# Nanobody mutants against a Prevotellaceae thioesterase

Target thioesterase: MRKIKNPWMDKEGYNCFGCSPDNPIGVHMEFFEDGDDIISFWKPQTHYQGWIDTMHGGILCTLIDEIAGWVIFRKLQTSGMTTHLEIRYKKPVMTTEPQITLRAHIAEQRRNLVTIEVTLENSKGEICTEGKATYFAFNKEKAKEMGFTSCELEGEELLPM

Starting nanobody, numbered sequentially along the chain: QVQLQESGGGVVGPGGSLRLACAFSGRTFSINQLAWFRQTPGEERDFVAAILRFSPKTSYGDFVEGRFTITRDNAKNTVNLQMNFLKPEDTADYYCAAVIQRSETDVTIYWGQGTQVTVSS

All structures and outcomes here are computed predictions, with no affinity measurements behind them.

## Q33M and A50K

With Q33M in CDR1 and A50K in CDR2, the mutant ranks far worse than the starting design. Binder Gln33 lies against target Leu158 and Leu159 and hydrogen-bonds to the Leu159 backbone, a bond methionine's side chain cannot donate. Lysine adds length and charge where Ala50 only grazes Leu158. The mutant cannot be placed reliably on the target, so its own contacts are unknown.

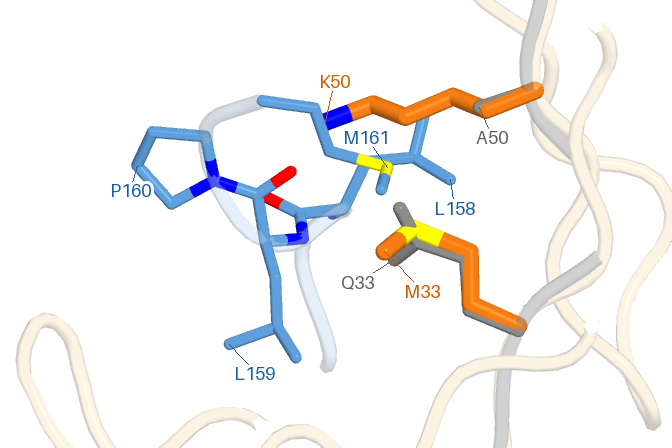
Q33M and A50K overlaid on the earlier pose near target Leu158 to Met161, with old side chains gray, new ones orange and target residues blue. These views use one predicted model apiece and draw its polar contacts as dashes; only those that persist from model to model count as bonds in the text.

## Q33L and F54Y

Pairing Q33L with F54Y is predicted to be very damaging. Leucine lacks the amide that bonds to target Leu159, while tyrosine adds a hydroxyl to the CDR2 ring resting on target Gln77. The modelled complex is too uncertain to show which matters.

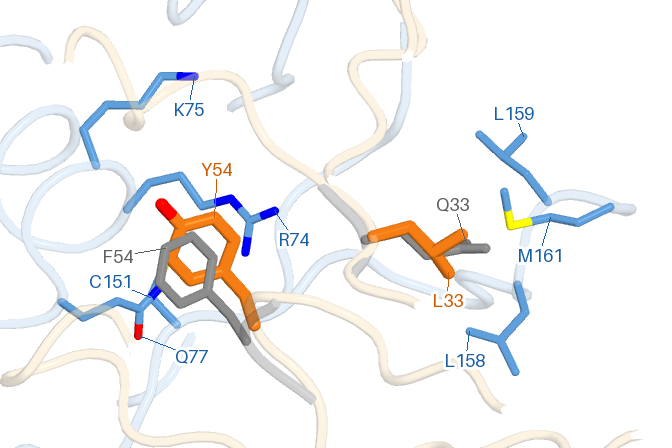
Q33L and F54Y overlaid on the earlier pose, with target Gln77, Leu158 and Leu159.

## Q33W and Q101Y

Predicted binding is greatly reduced by Q33W with Q101Y in CDR3. Both original glutamines touch target Leu159. Aromatic rings could suit a leucine surface, but may be too bulky here, and no dependable binding mode emerges.

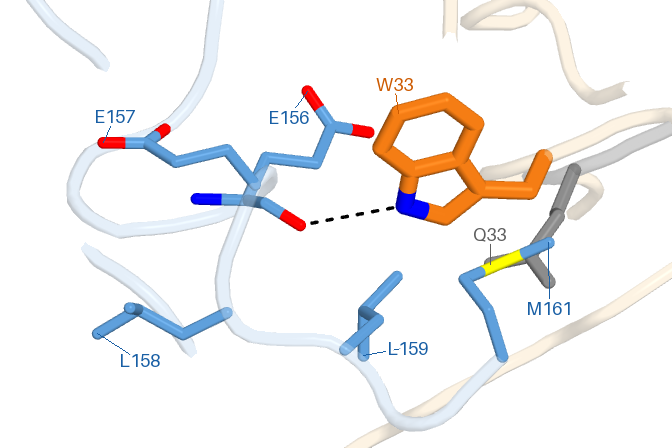
Q33W beside target Leu158, Leu159 and Met161.

## L52Y and I109Y

The L52Y and I109Y mutant is far inferior by the score. In CDR2, Leu52 sits against target Glu156 and Leu158, while Ile109 in CDR3 just brushes target Met161. Tyrosine needs more room at both sites, though the uncertain model cannot confirm crowding.

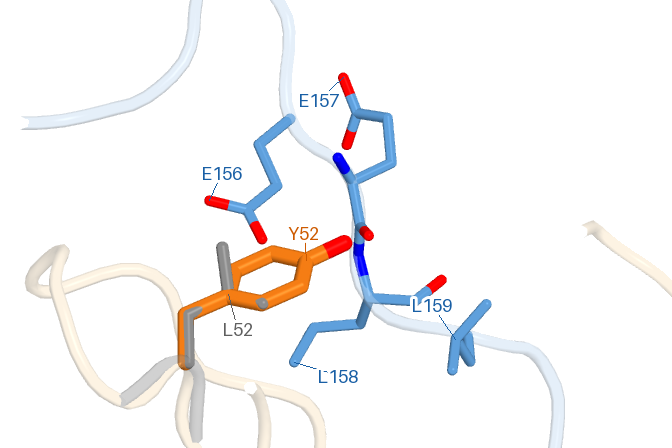
L52Y overlaid on the earlier pose beside target Glu156 to Leu159.

## L52Y and V99T

Combined with V99T, L52Y again ranks far worse. Threonine puts a hydroxyl where CDR3's Val99 makes a nonpolar contact with target Met161. The mutant's placement is unresolved. Tyr52 is a suspect common to both losses, but is not tested alone.

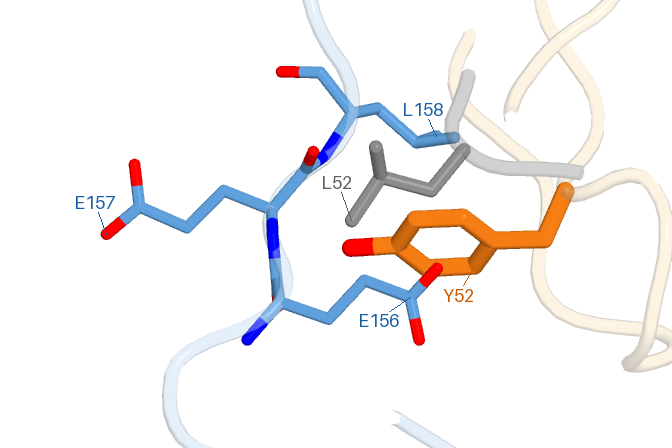
L52Y with target Glu156, Glu157 and Leu158.

## S55K and Q101R

S55K with Q101R is expected to reduce affinity. Ser55 in CDR2 lightly touches target Glu152, so lysine might offer a salt bridge, while arginine brings charge to Gln101's contact with hydrophobic target Leu159. Neither effect can be checked, because the predicted arrangement is unreliable.

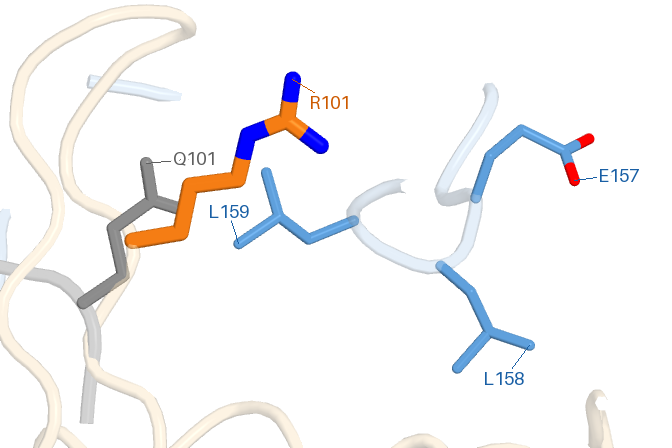
Q101R near target Glu157, Leu158 and Leu159.

## I51D and F54A

The CDR2 pair I51D and F54A ranks worse. Aspartate replaces a hydrophobic residue that skims target Leu158, and alanine removes the ring lying on target Gln77. Either could weaken the loop's fit, but there is no trustworthy complex to inspect.

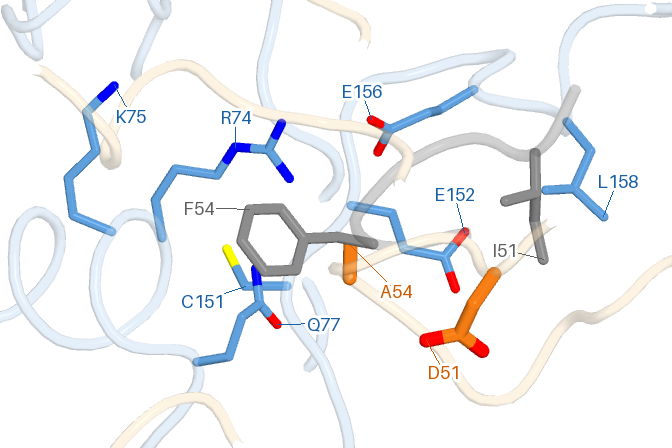
I51D and F54A with target Gln77, Glu152 and Leu158.

## N32R and P56D

Predicted binding is improved by N32R in CDR1 with P56D in CDR2, and this mutant becomes the best design so far. Asn32 hardly reaches target Glu33. Arg32 forms a salt bridge with target Glu156, hydrogen-bonds to the Glu157 backbone and lies along Leu159, although it also approaches the target's like-charged Arg2.

Asp56 makes no lasting contact, whereas Pro56 grazes target Glu152. Binder Arg27 also gains a salt bridge to target Asp36, and binder Phe29 meets target Ile106. A long cation suits this acidic stretch, so Arg32 is the likelier contributor, though the mutations are not separated.

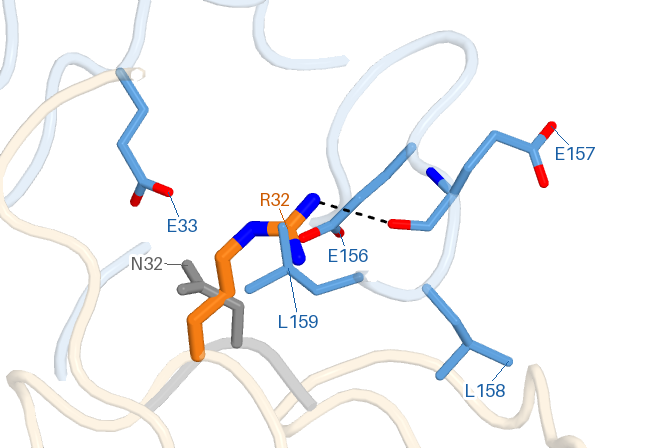
N32R with target Glu33 and Glu156 to Leu159.

## F29W and R32H

Adding F29W and R32H in CDR1 gives a mutant inferior by the score to the best design so far. Trp29 touches target Lys75 and Ile106, just as Phe29 does. His32 keeps the Glu157 backbone bond and touches Glu156 and Leu159, but loses the salt bridge. That loss may outweigh both the relief from target Arg2 and a contact gained between binder Val107 and target Leu159.

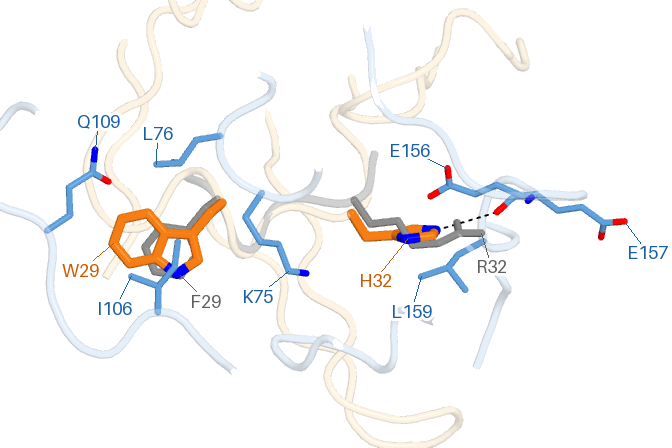
F29W and R32H with target Lys75, Ile106, Glu156, Glu157 and Leu159.

## F54E and S55H

Together, F54E and S55H are expected to reduce affinity sharply. Glutamate trades the ring on target Gln77 for a negative charge, and histidine enlarges the residue beside target Glu152. Acidic target residues nearby might repel Glu54, but the mutant's position is undetermined.

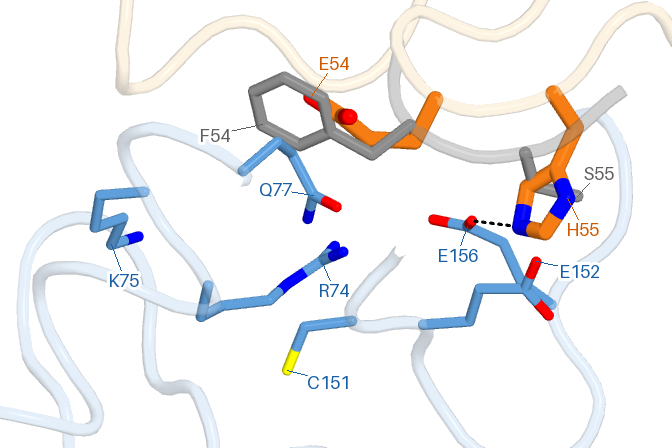
F54E and S55H near target Gln77, Glu152 and Glu156.

## F29S and S55D

The mutant carrying F29S and S55D ranks far worse. Serine gives up the ring that covers target Lys75 and Ile106, and aspartate sets an acid beside target Glu152. Lost packing and repulsion are both plausible, with no credible model to distinguish them.

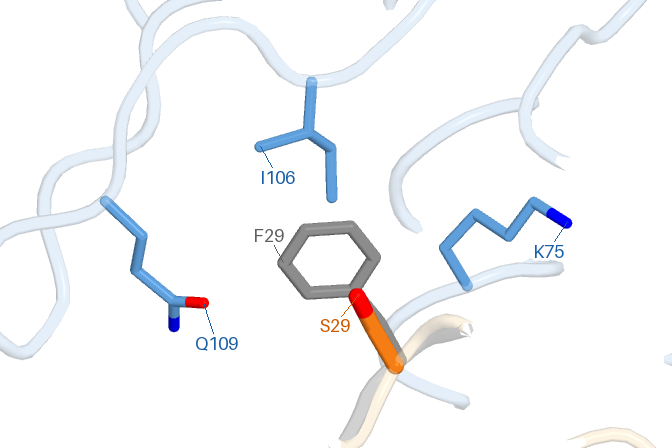
F29S overlaid on the earlier pose with target Lys75, Ile106 and Gln109.

## Q33F and I51A

Q33F with I51A is predicted to be highly damaging. Phenylalanine cannot supply Gln33's hydrogen bond to target Leu159, and alanine shortens a side chain near target Leu158 that may support CDR2. The binder again has no clear placement.

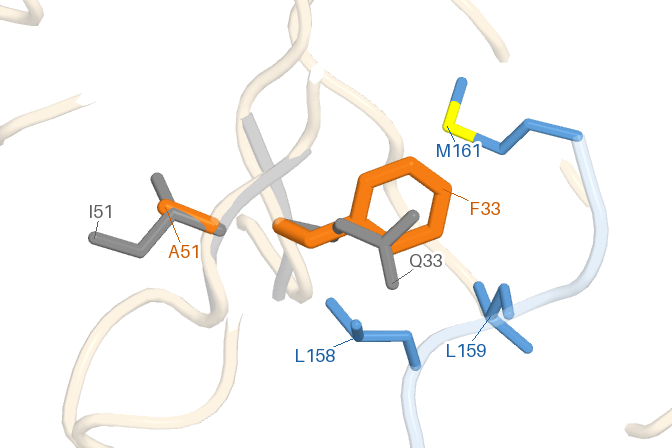
Q33F and I51A overlaid on the earlier pose near target Leu158, Leu159 and Met161.

## S55I and I100R

S55I with I100R in CDR3 is predicted to be advantageous, and both join N32R and P56D in the best design so far. Ile55 makes fuller contact with target Glu152 than serine does, probably along its nonpolar carbons. Ile100 has no persistent partner, but Arg100 forms a salt bridge with target Asp36.

Binder Arg27 and Ser30 give up their bonds to Asp36. Binder Arg32 gains a salt bridge to target Glu33 and moves from the vicinity of target Arg2 to that of Arg74. The gain could come from either mutation or from this rearrangement.

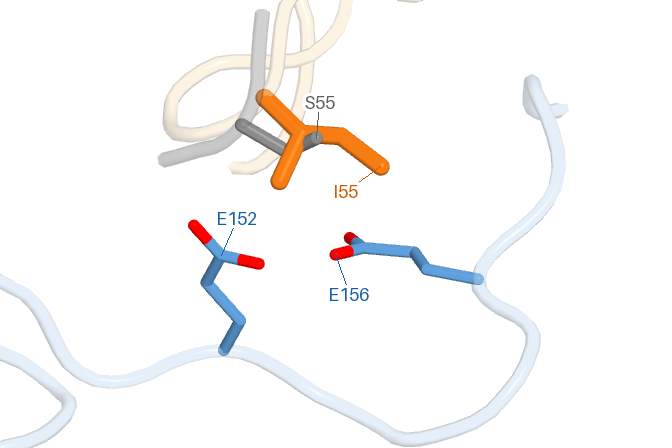
S55I with target Glu152 and Glu156.

## R32Y and I51V

With R32Y and I51V, predicted binding is much reduced. Neutral tyrosine cannot keep Arg32's salt bridges to target Glu33 and Glu156, while valine only trims a marginal contact with target Leu158. Lost charge pairing is a possible cause, although the resulting complex is poorly defined.

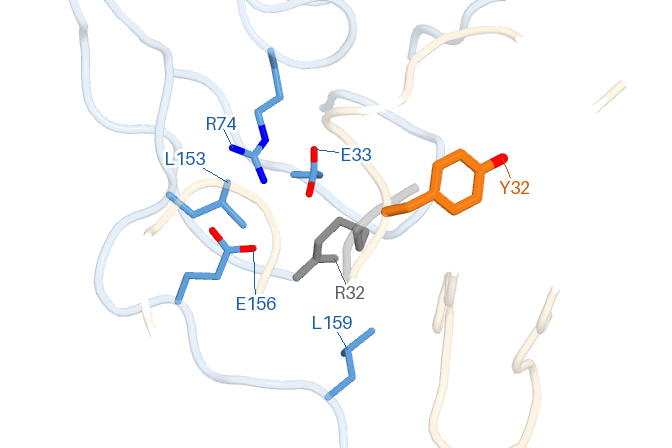
R32Y overlaid on the earlier pose among target Glu33, Arg74, Glu156 and Leu159.

## V99G and S103H

The CDR3 mutant V99G and S103H ranks better and is carried forward. Gly99 retains only a trace of valine's contact with target Leu159 and Met161. His103 brushes target Asp34 and Gly35, little more than serine's light touch on Gly35.

Binder Gln33 now reaches target Met161, and binder Gln101 meets target Gly35, perhaps because glycine lets the loop resettle. However, binder Phe47 leaves Met161, and binder Arg32 loses its Glu156 salt bridge and nears the target's positive Lys75. These contacts do not clearly explain the gain.

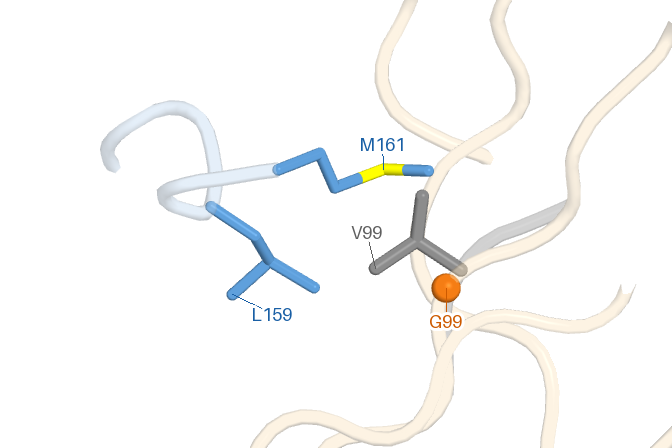
V99G beside target Leu159 and Met161.

## Q33M and H103S

Q33M with the reversion H103S ranks far worse, and neither is kept. Methionine removes Gln33's backbone bond within its contact with target Leu158, Leu159 and Met161, and serine withdraws the ring near target Asp34 and Gly35. No reliable complex results. Earlier designs are well placed with Ser103, which points toward Q33M without isolating it.

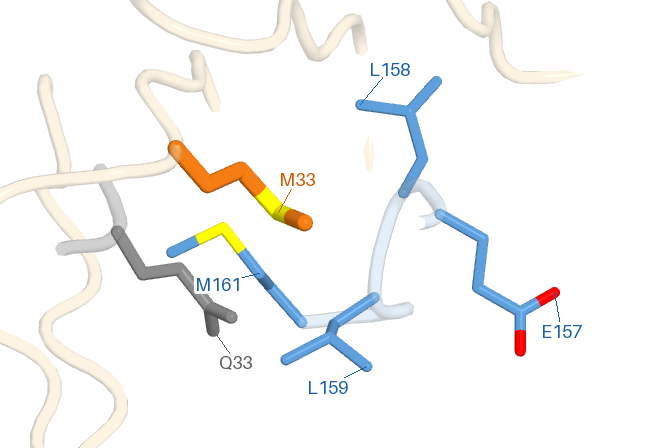
Q33M with target Glu157, Leu158, Leu159 and Met161.

## What the predictions favor

The best design overall carries N32R, S55I, P56D, V99G, I100R and S103H. It ranks far better than the start, and its interface is confidently predicted.

Final nanobody: QVQLQESGGGVVGPGGSLRLACAFSGRTFSIRQLAWFRQTPGEERDFVAAILRFIDKTSYGDFVEGRFTITRDNAKNTVNLQMNFLKPEDTADYYCAAGRQRHETDVTIYWGQGTQVTVSS

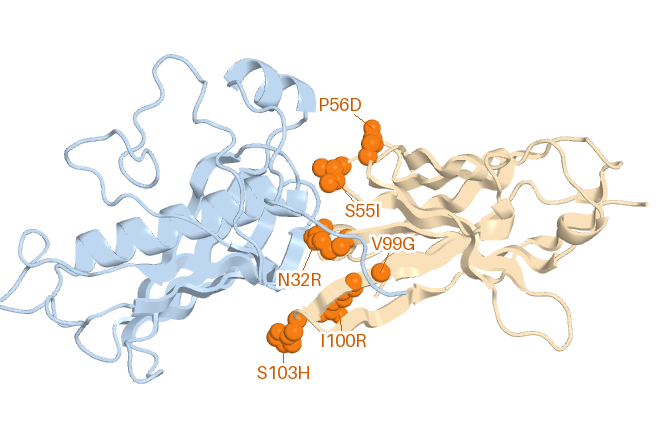
The final complex, with the target pale blue, the binder pale orange and side chains that differ from the start as orange spheres.

The predictions favor a binder that holds the target's C-terminal tail, Glu156 to Met161. Binder Gln33 is central, combining side-chain contact with a hydrogen bond to the Leu159 backbone. Nonpolar binder residues surround the tail: Leu52 at Leu158, Val107 at Leu159 and Pro160, and Ala35, Phe37 and Ile109 at Met161.

Positive side chains suit the acidic sites, with binder Lys57 at target Glu157 and binder Arg100 at target Asp36. Binder Gln101 also bonds to Asp36, backbone to backbone. Arginine is the favored residue tried at binder position 32, though its final role is unclear, since it lacks its earlier salt bridges and sits near target Arg74 and Lys75. At the edges, the models favor binder Phe29 against target Ile106 and Gln109, Phe54 against Gln77, and Ile55 against Glu152.

The predictions argue against hydrophobic replacements for binder Gln33, tyrosine at 52, replacing either Phe29 or Phe54, and lysine, histidine or aspartate at 55. Each warning comes from paired mutations, so none establishes a single residue's effect.